# A minibinder on a peptidylprolyl isomerase, swap by swap

The surface covered here is a mixed one: greasy and aromatic patches lie beside a flexible acidic stretch, with a few basic side chains around them. It belongs to a peptidylprolyl isomerase from Pentapetalae, a large group of flowering plants; enzymes of this family speed the cis-trans flipping of peptide bonds that precede proline. The binder is a minibinder of three helices. All structures and effects below are computed: each effect is a structure prediction model's judgement of the interface, and no experiment stands behind it.

Target sequence: MKVPMVTTESGLQYKDIKVGRGPSPPVGFQVAANYVAMVPSGQIFDSSLEKGRPYIFRVGADQVVKGLDEGILSMKVGGLRRLYVPGSLAFPKGLTSAPGRPRVAPNSPVVFDVSLEFIPGLESDDE

Starting binder sequence: HLSAKEILNLFLDFMYSKKDKNPKAFRRLKRLFNRFFRKARKNGKDFDDYAQEFYREFLRLKEEIEREERER

Structure prediction before any mutation:
């Protein structure tokens, strides 16, 4: 079955590889998410998976690129979403990546695979 | 003196180190984490306002878990 592409008003596009069963994050809440961030060639320039723990950030607080801030709001906990982020919603000044990782050119589109792991304080303690 | 961010990172490192090898400990740590976020929201506060109290509770739970692991 082919996963449908969604395009939002901002130009963000995404596919839900897995739809979660948990809640969606309210704006201003912190979330725990894993991600793999790729340049258009598919090479990884950043990933939370290498640290062995999810990344915690506040949704809607400009702590991540605009495309991720928008793209996570309609996710549900347990979901896996591929975000196709246009350059205007990514790194307008580019990004100097870690040694051995590709550079992200200014305004280059990027791809994020994002897994919403949990929302601290909104999930059952026994999950 | 640790910041709220440093405390969160130390806690998450410890919690996720238990995910596969000690899932009971992982769940106990997650419950503590969830409890403090709920506490902050209930009081109209930020997690940062409770970070030092959380850290004390985390260290106590960490010692309990490590003791239990040594006794296995």

In the starting model, helices 1 and 2 of the binder do most of the work. From helix 1, Leu12 packs on the target's Arg53 and Ile56, Asp13 forms a salt bridge with Arg53, and Tyr16 lies against Arg53 and Pro54. From helix 2, Phe33 and Phe37 cover the target's Phe118, Pro120 and Gln30, Asn34 and Arg41 hydrogen-bond to the backbone of the 120s loop, and Lys30 and Arg38 pair with the acidic Glu123 and Asp125. Between helices 2 and 3, Asp46 forms a salt bridge with the target's Arg58. Each trial alters one or two binder residues of the best design so far, the incumbent.

Trial 1. The swap is E57D, in helix 3 of the binder. Predicted binding is essentially unchanged, and the incumbent stays. Glu57 has no lasting contact with the target, and neither does Asp57. The swap keeps the negative charge and only shortens the side chain, which probably explains why so little happens. Elsewhere, the binder's Arg38 gains a hydrogen bond to the backbone of the target's Glu123, without a visible benefit.

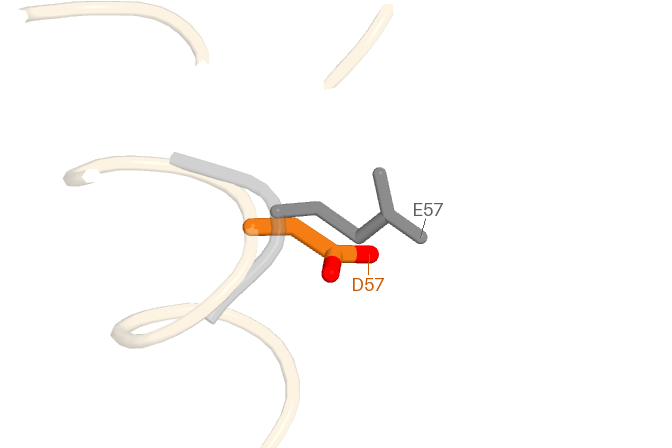
Close-up of E57D, with the old side chain in gray and the new one in orange; no target residue (blue in these views) is close enough to be drawn. The close-ups each come from a single predicted structure, whose polar contacts are dashed; the text counts only contacts that most of the models share.

Trial 2. Two swaps are made together, Y16D in helix 1 and F37W in helix 2. The pair is predicted to bind much more weakly, so the incumbent stays. Before the change, Tyr16 packs on the target's Arg53 and Pro54, and Phe37 on Gln30 and Pro120. Afterwards the model cannot place the binder with confidence, so no new contacts can be read. Asp16 gives up an aromatic ring and Trp37 adds bulk; either could be at fault, and the trial does not separate them.

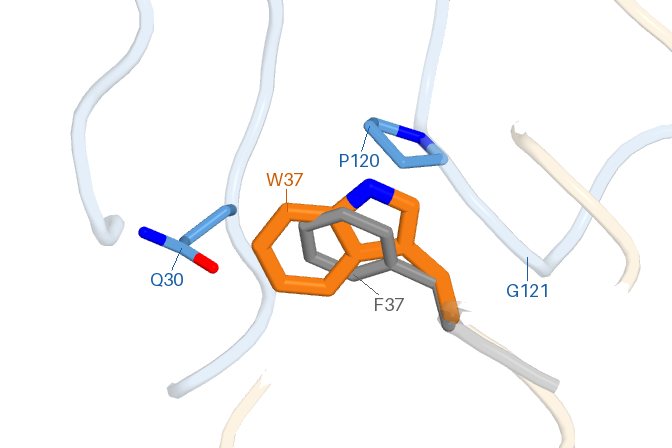
Close-up of F37W, with the target's Gln30, Pro120 and Gly121.

Trial 3. The swaps are L12S in helix 1 and F47S at the start of helix 3. The modelled interface deteriorates badly, and the incumbent is kept. Leu12 sits on the target's Arg53 and Ile56, while Phe47 only grazes Gln30. With serine at both positions, the binder has no reliable placement. Serine is small and polar, so the likely cost is lost greasy surface, though how the blame divides between the two positions is open.

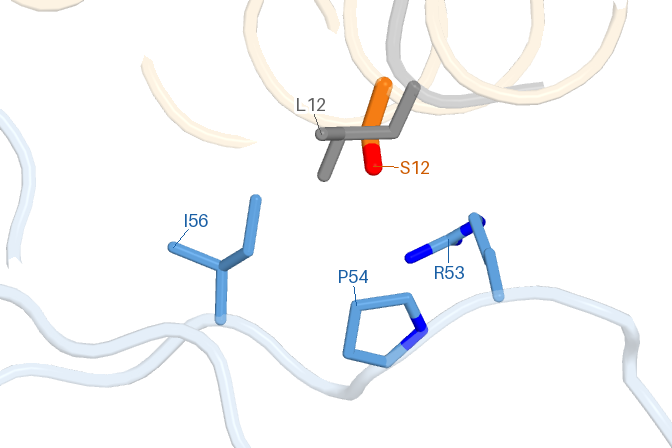
Close-up of L12S, with the target's Arg53, Pro54 and Ile56.

Trial 4. The swap is R38S, in helix 2. It is predicted to weaken binding, and the incumbent remains in place. Arg38 packs on the target's Gly121 and forms a salt bridge with Asp125. Ser38 hydrogen-bonds to the backbone of Gly121 but has no charge to offer the aspartate, and the loss of that ionic pair probably matters. Tyr16 also stops packing on the target's Arg53.

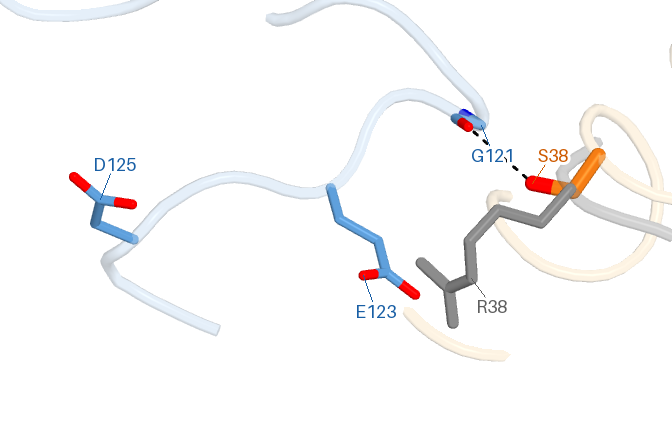
Close-up of R38S, with the target's Gly121, Glu123 and Asp125.

Trial 5. The swaps are N34Y and F37Y, both in helix 2. Together they are predicted to bind more tightly, and the double variant becomes the incumbent. Asn34 had packed on the target's Gly121 and hydrogen-bonded to its backbone. Tyr34 reaches further, packing on Phe118, Pro120, Gly121 and Glu123 and hydrogen-bonding to Glu123. Tyr37 keeps the packing of Phe37 on Gln30 and Pro120 and adds a hydrogen bond to Gln30. Tyrosine joins an aromatic ring to a polar hydroxyl, which seems to suit a surface where greasy and polar residues alternate. The gain belongs to the pair, as neither swap is tested alone.

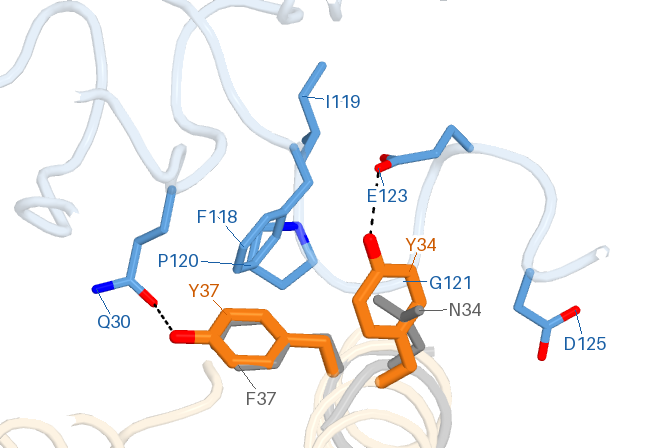
Close-up of N34Y and F37Y, with the target's Gln30, Phe118, Ile119, Pro120, Gly121, Glu123 and Asp125.

Trial 6. The swap is K24R, in helix 2. The prediction barely moves, and the incumbent stays. Neither Lys24 nor Arg24 holds any lasting contact with the target. Exchanging one positive side chain for another, away from the interface, gives the model little to respond to.

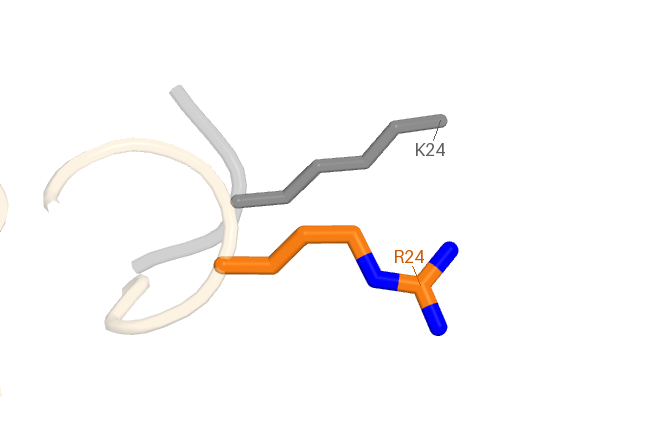
Close-up of K24R; no target residue is close enough to be drawn.

Trial 7. The swap is L10I, in helix 1. Predicted binding is about level with the incumbent, which is retained. Leu10 makes no steady contact with the target, and Ile10 makes none either. The two side chains are equally greasy and the same size, differing only in branching, so a neutral result is unsurprising.

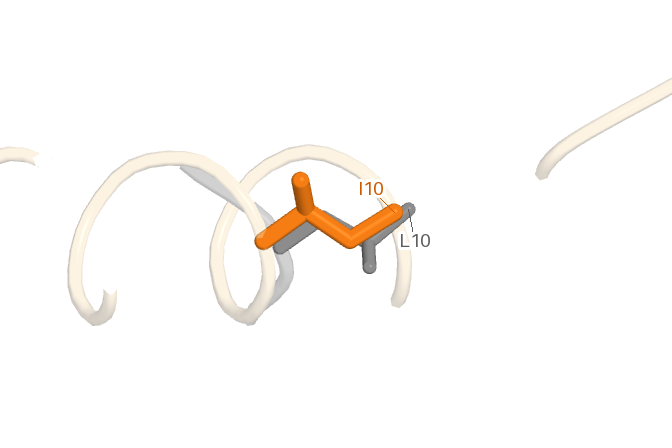
Close-up of L10I; no target residue is close enough to be drawn.

Trial 8. The swaps are Y16W in helix 1 and F47W in helix 3. The pair is predicted to weaken binding severely, and the incumbent stands. Tyr16 packs on the target's Arg53 and Pro54, and Phe47 lies at the edge of Gln30. With two tryptophans the model loses its confident placement of the binder. Both swaps keep an aromatic ring, so aromaticity alone is evidently not enough; added bulk may be the problem, at one position or both.

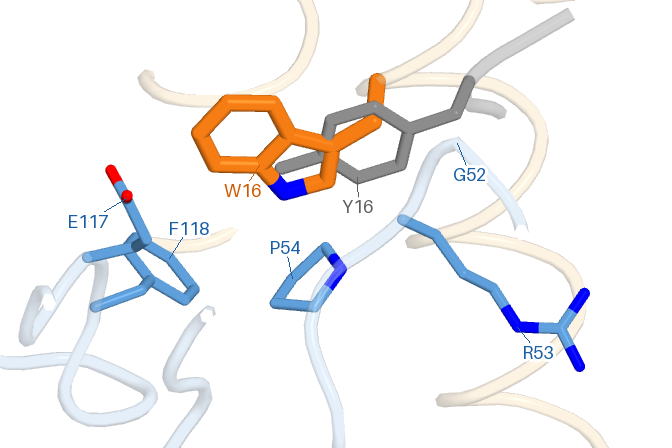
Close-up of Y16W, with the target's Gly52, Arg53, Pro54, Glu117 and Phe118.

Trial 9. The swap is R41K, in helix 2. The modelled interface deteriorates sharply, and the incumbent is kept. Arg41 packs on the target's Phe29, and its side chain hydrogen-bonds to the backbone of Pro120 and Gly121. With Lys41 no dependable placement remains. Lysine keeps the positive charge but has fewer hydrogen-bonding groups, which suggests that charge alone does not replace arginine here.

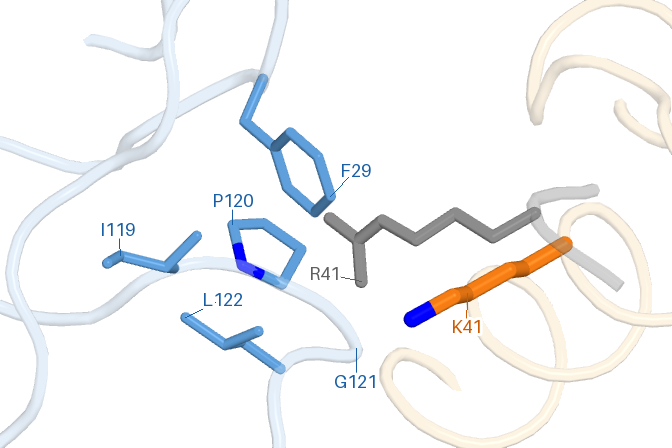
Close-up of R41K, with the target's Phe29, Ile119, Pro120, Gly121 and Leu122.

Trial 10. The swaps are K30R and Y37F, both in helix 2. Together they are predicted to bind far more weakly, so the incumbent stays. Lys30 packs on the target's Phe118; Arg30 leaves that ring and comes only marginally near Asp126. Phe37 still packs on Gln30 and Pro120 but lacks the hydroxyl, and the hydrogen bond to Gln30 disappears. Both losses are plausible causes, and the trial cannot apportion them.

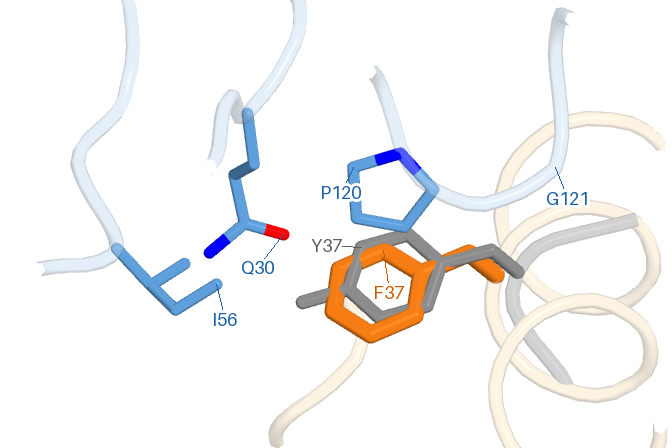
Close-up of Y37F, with the target's Gln30, Ile56, Pro120 and Gly121.

Trial 11. The swap is R41Y, in helix 2. It is predicted to bind much more weakly, and the incumbent holds. Arg41 is the residue that packs on the target's Phe29 and hydrogen-bonds to the backbone of Pro120 and Gly121. Tyr41 leaves the model without a trustworthy placement. Tyrosine could in principle stack on an aromatic neighbor, but it has neither arginine's charge nor its several hydrogen-bonding groups, and that shortfall is the likelier explanation.

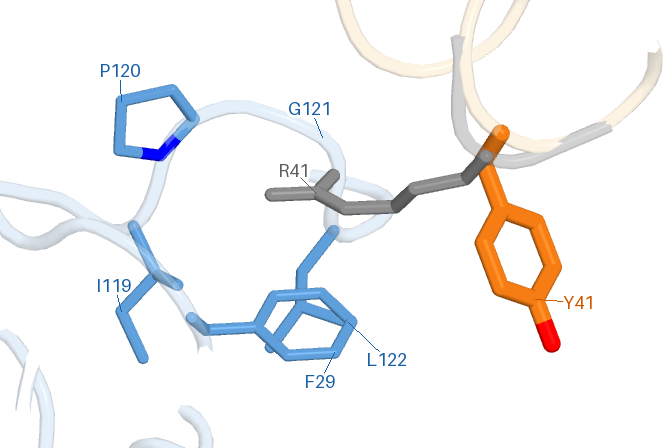
Close-up of R41Y, with the target's Phe29, Ile119, Pro120, Gly121 and Leu122.

Trial 12. The swap is F33L, in helix 2. It is predicted to strengthen binding by a wide margin, and it is carried forward as the incumbent. Phe33 packs on the target's Ile56, Phe118 and Pro120, whereas Leu33 packs on Phe118 alone. The contact pattern therefore shrinks as the prediction improves, and the contacts do not explain the result. Leucine is smaller and still greasy, so an easier fit is possible, but that remains a guess.

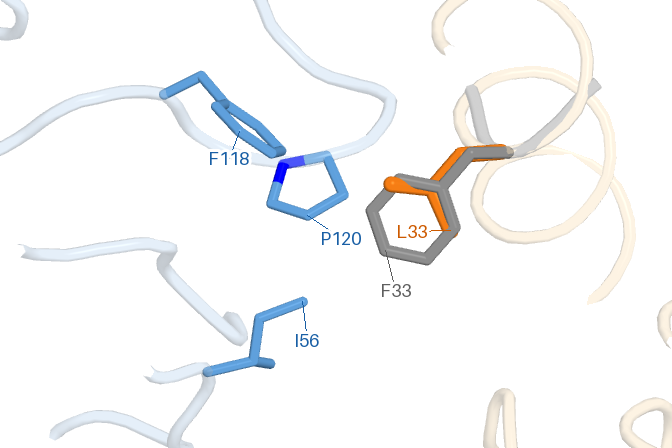
Close-up of F33L, with the target's Ile56, Phe118 and Pro120.

Trial 13. The swap is E71L, near the end of helix 3. The modelled interface neither gains nor loses appreciably, and the incumbent stays. Glu71 has no lasting contact with the target, nor does Leu71. Trading a charge for a greasy side chain is a large chemical change, but out of reach of the target it appears to count for little.

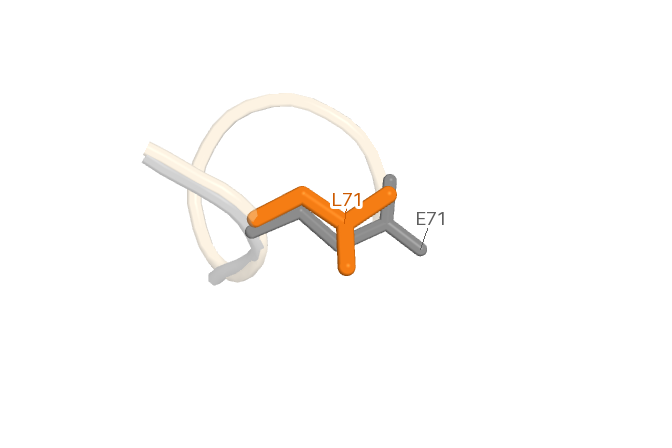
Close-up of E71L; no target residue is close enough to be drawn.

Trial 14. The swap is L12E, in helix 1. Binding is predicted to weaken drastically, and the incumbent is retained. Leu12 packs on the target's Arg53 and Ile56. Glu12 might have been expected to pair with the arginine, yet the model finds no confident placement. A charged side chain is a poor partner for Ile56, and losing the greasy contact probably outweighs any attraction to Arg53.

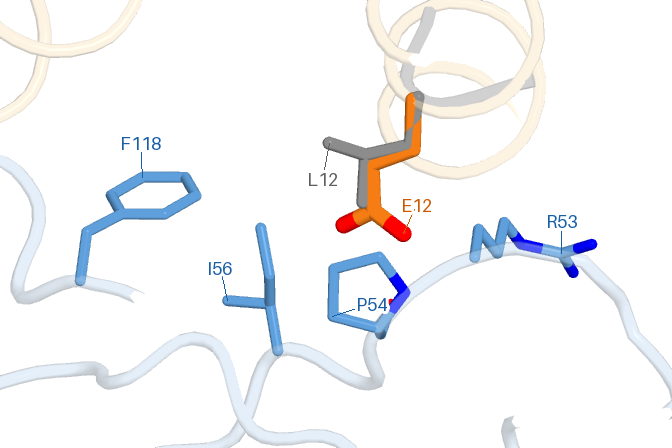
Close-up of L12E, with the target's Arg53, Pro54, Ile56 and Phe118.

Trial 15. The swaps are L12I in helix 1 and F47L in helix 3. The pair is predicted to bind more weakly, and the incumbent stays. Ile12 keeps the packing on the target's Arg53 and Ile56, while Leu47 loses the slight touch that Phe47 had on Gln30. Around them, Leu8 gains packing on Ile56, but Asn9 and Asp13 stop packing on Arg53, and Arg41 drops its hydrogen bond to the backbone of Gly121. These scattered losses fit a weaker interface, though neither swap can be singled out.

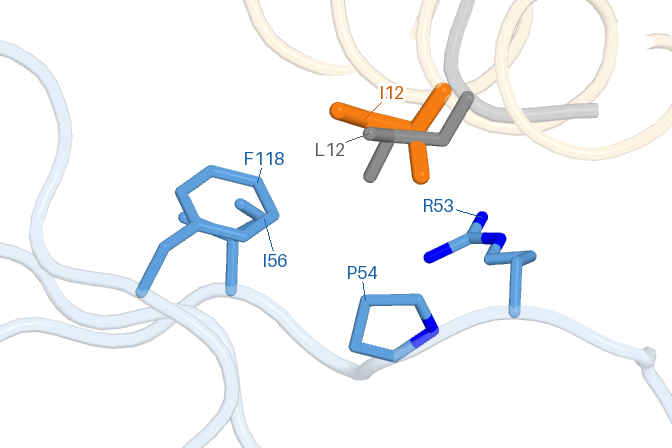
Close-up of L12I, with the target's Arg53, Pro54, Ile56 and Phe118.

Trial 16. The swap is K5R, near the start of helix 1. It is predicted to bind more tightly, and it becomes the incumbent. Lys5 has no steady contact with the target. Arg5 packs on Tyr55, and its side chain hydrogen-bonds to the backbone of Ile56. Arginine's broad, flat, hydrogen-bonding end group suits an aromatic ring next to exposed backbone, a likely source of the gain. Leu8 also begins to pack on Ile56, while Tyr16 gives up its packing on Arg53.

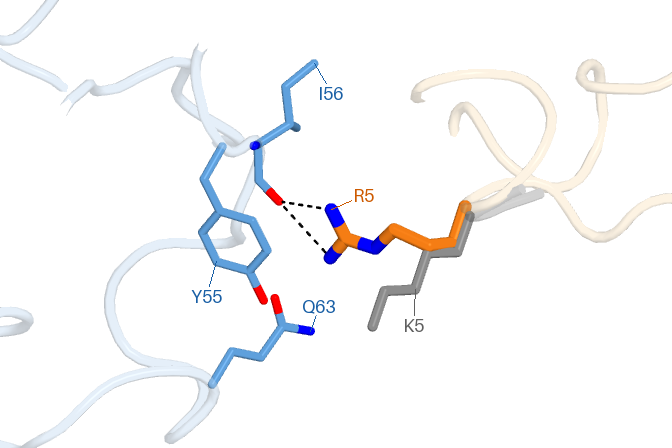
Close-up of K5R, with the target's Tyr55, Ile56 and Gln63.

Trial 17. The swaps are L8Y in helix 1 and F47I in helix 3. The modelled interface becomes far worse, and the incumbent stays. Tyr8 packs on the target's Ile56 just as Leu8 did, and Ile47 only brushes Gln30 and Arg58. Asp48 even gains a hydrogen bond to Gln30 and a salt bridge with Arg58. Against that, Arg5 no longer packs on Tyr55, nor Asp13 on Arg53. The bulkier Tyr8 may disturb its neighbors, but the contacts do not fully account for so large a drop.

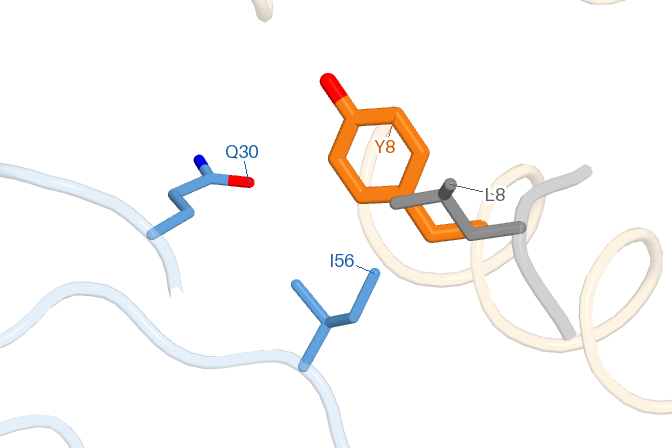
Close-up of L8Y, with the target's Gln30 and Ile56.

Trial 18. The swap is F47N, at the start of helix 3. It is predicted to weaken binding, and the incumbent remains. Phe47 makes only a marginal contact with the target's Gln30; Asn47 is similarly marginal, near Gln30 and Arg58. Meanwhile Tyr16 stops packing on Phe118. Since Phe47 touches the target so little, its greasy ring may matter more for supporting the binder itself, though the contacts cannot show this directly.

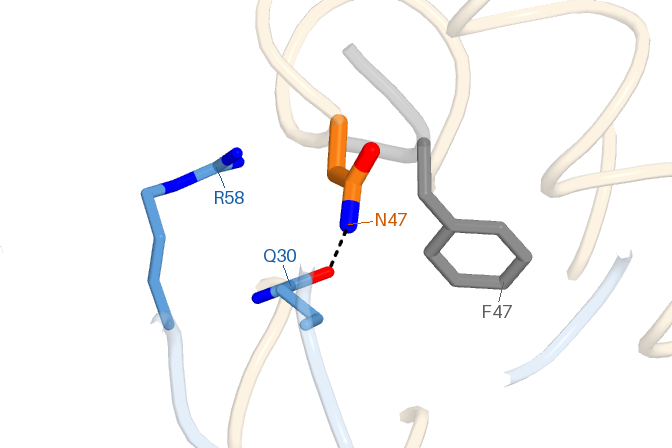
Close-up of F47N, with the target's Gln30 and Arg58.

Trial 19. The swap is R31N, in helix 2. The prediction is practically the same as before, and the incumbent is kept. Arg31 packed on the target's Asp125 in the starting model, but in the incumbent it has no lasting contact, and Asn31 has none either. Removing the positive charge therefore costs little. Leu8 loses its packing on Ile56, with no clear effect on the outcome.

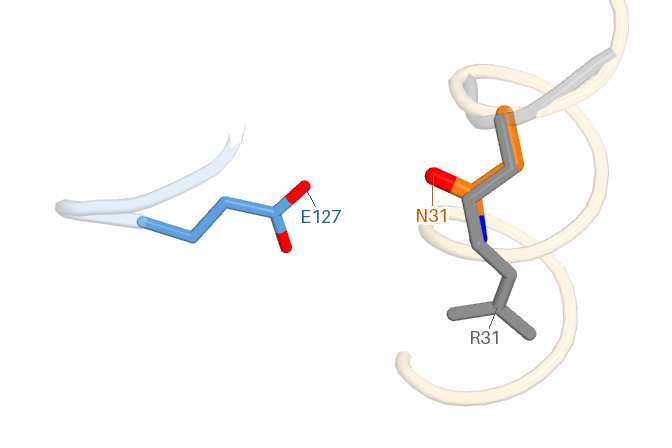
Close-up of R31N, with the target's Glu127.

The best design overall is the one from trial 16, which carries K5R, F33L, N34Y and F37Y. It is predicted to bind far more tightly than the starting design.

Final binder sequence: HLSAREILNLFLDFMYSKKDKNPKAFRRLKRLLYRFYRKARKNGKDFDDYAQEFYREFLRLKEEIEREERER

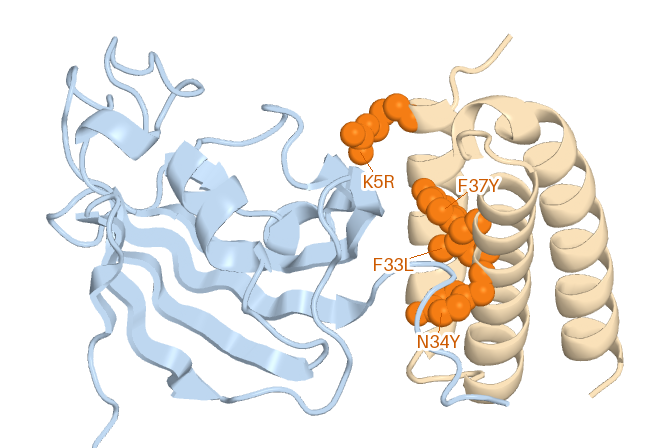
The whole final complex, with the target in pale blue, the binder in pale orange, and the side chains that differ from the start as orange spheres.

What does this target want from a binder? Around its Arg53 and Ile56, the predictions favor a greasy residue at binder position 12. Serine and glutamate there accompany a collapse, the glutamate on its own; isoleucine keeps the contacts, but its trial is clouded by a second swap. Asp13 beside it supplies the charge that Arg53 can pair with. At position 5, arginine is favored over lysine, because it reaches Tyr55 and the backbone of Ile56.

Along Phe118, Pro120 and Gly121, helix 2 carries the interface. Position 41 calls for arginine: lysine and tyrosine each fail alone. Leucine is strongly favored over phenylalanine at position 33, for reasons the contacts leave unclear. Tyrosines at 34 and 37 do well as a pair, adding hydrogen bonds to Glu123 and Gln30, though their separate shares are unknown. Arginine at 38 is preferred to serine, in keeping with the acidic residues nearby.

Some cautions follow. Aspartate or tryptophan at position 16, tryptophan at 37, arginine at 30 and tyrosine at 8 all appear in losing pairs, so they are best treated as suspects. Phe47 deserves to be left alone: asparagine is worse there by itself, and every other replacement tried sits in a losing pair, even though this residue hardly meets the target. Finally, swaps at positions 10, 24, 31, 57 and 71, which lack steady contacts, change little in the predictions; effort is better spent where side chains meet the target.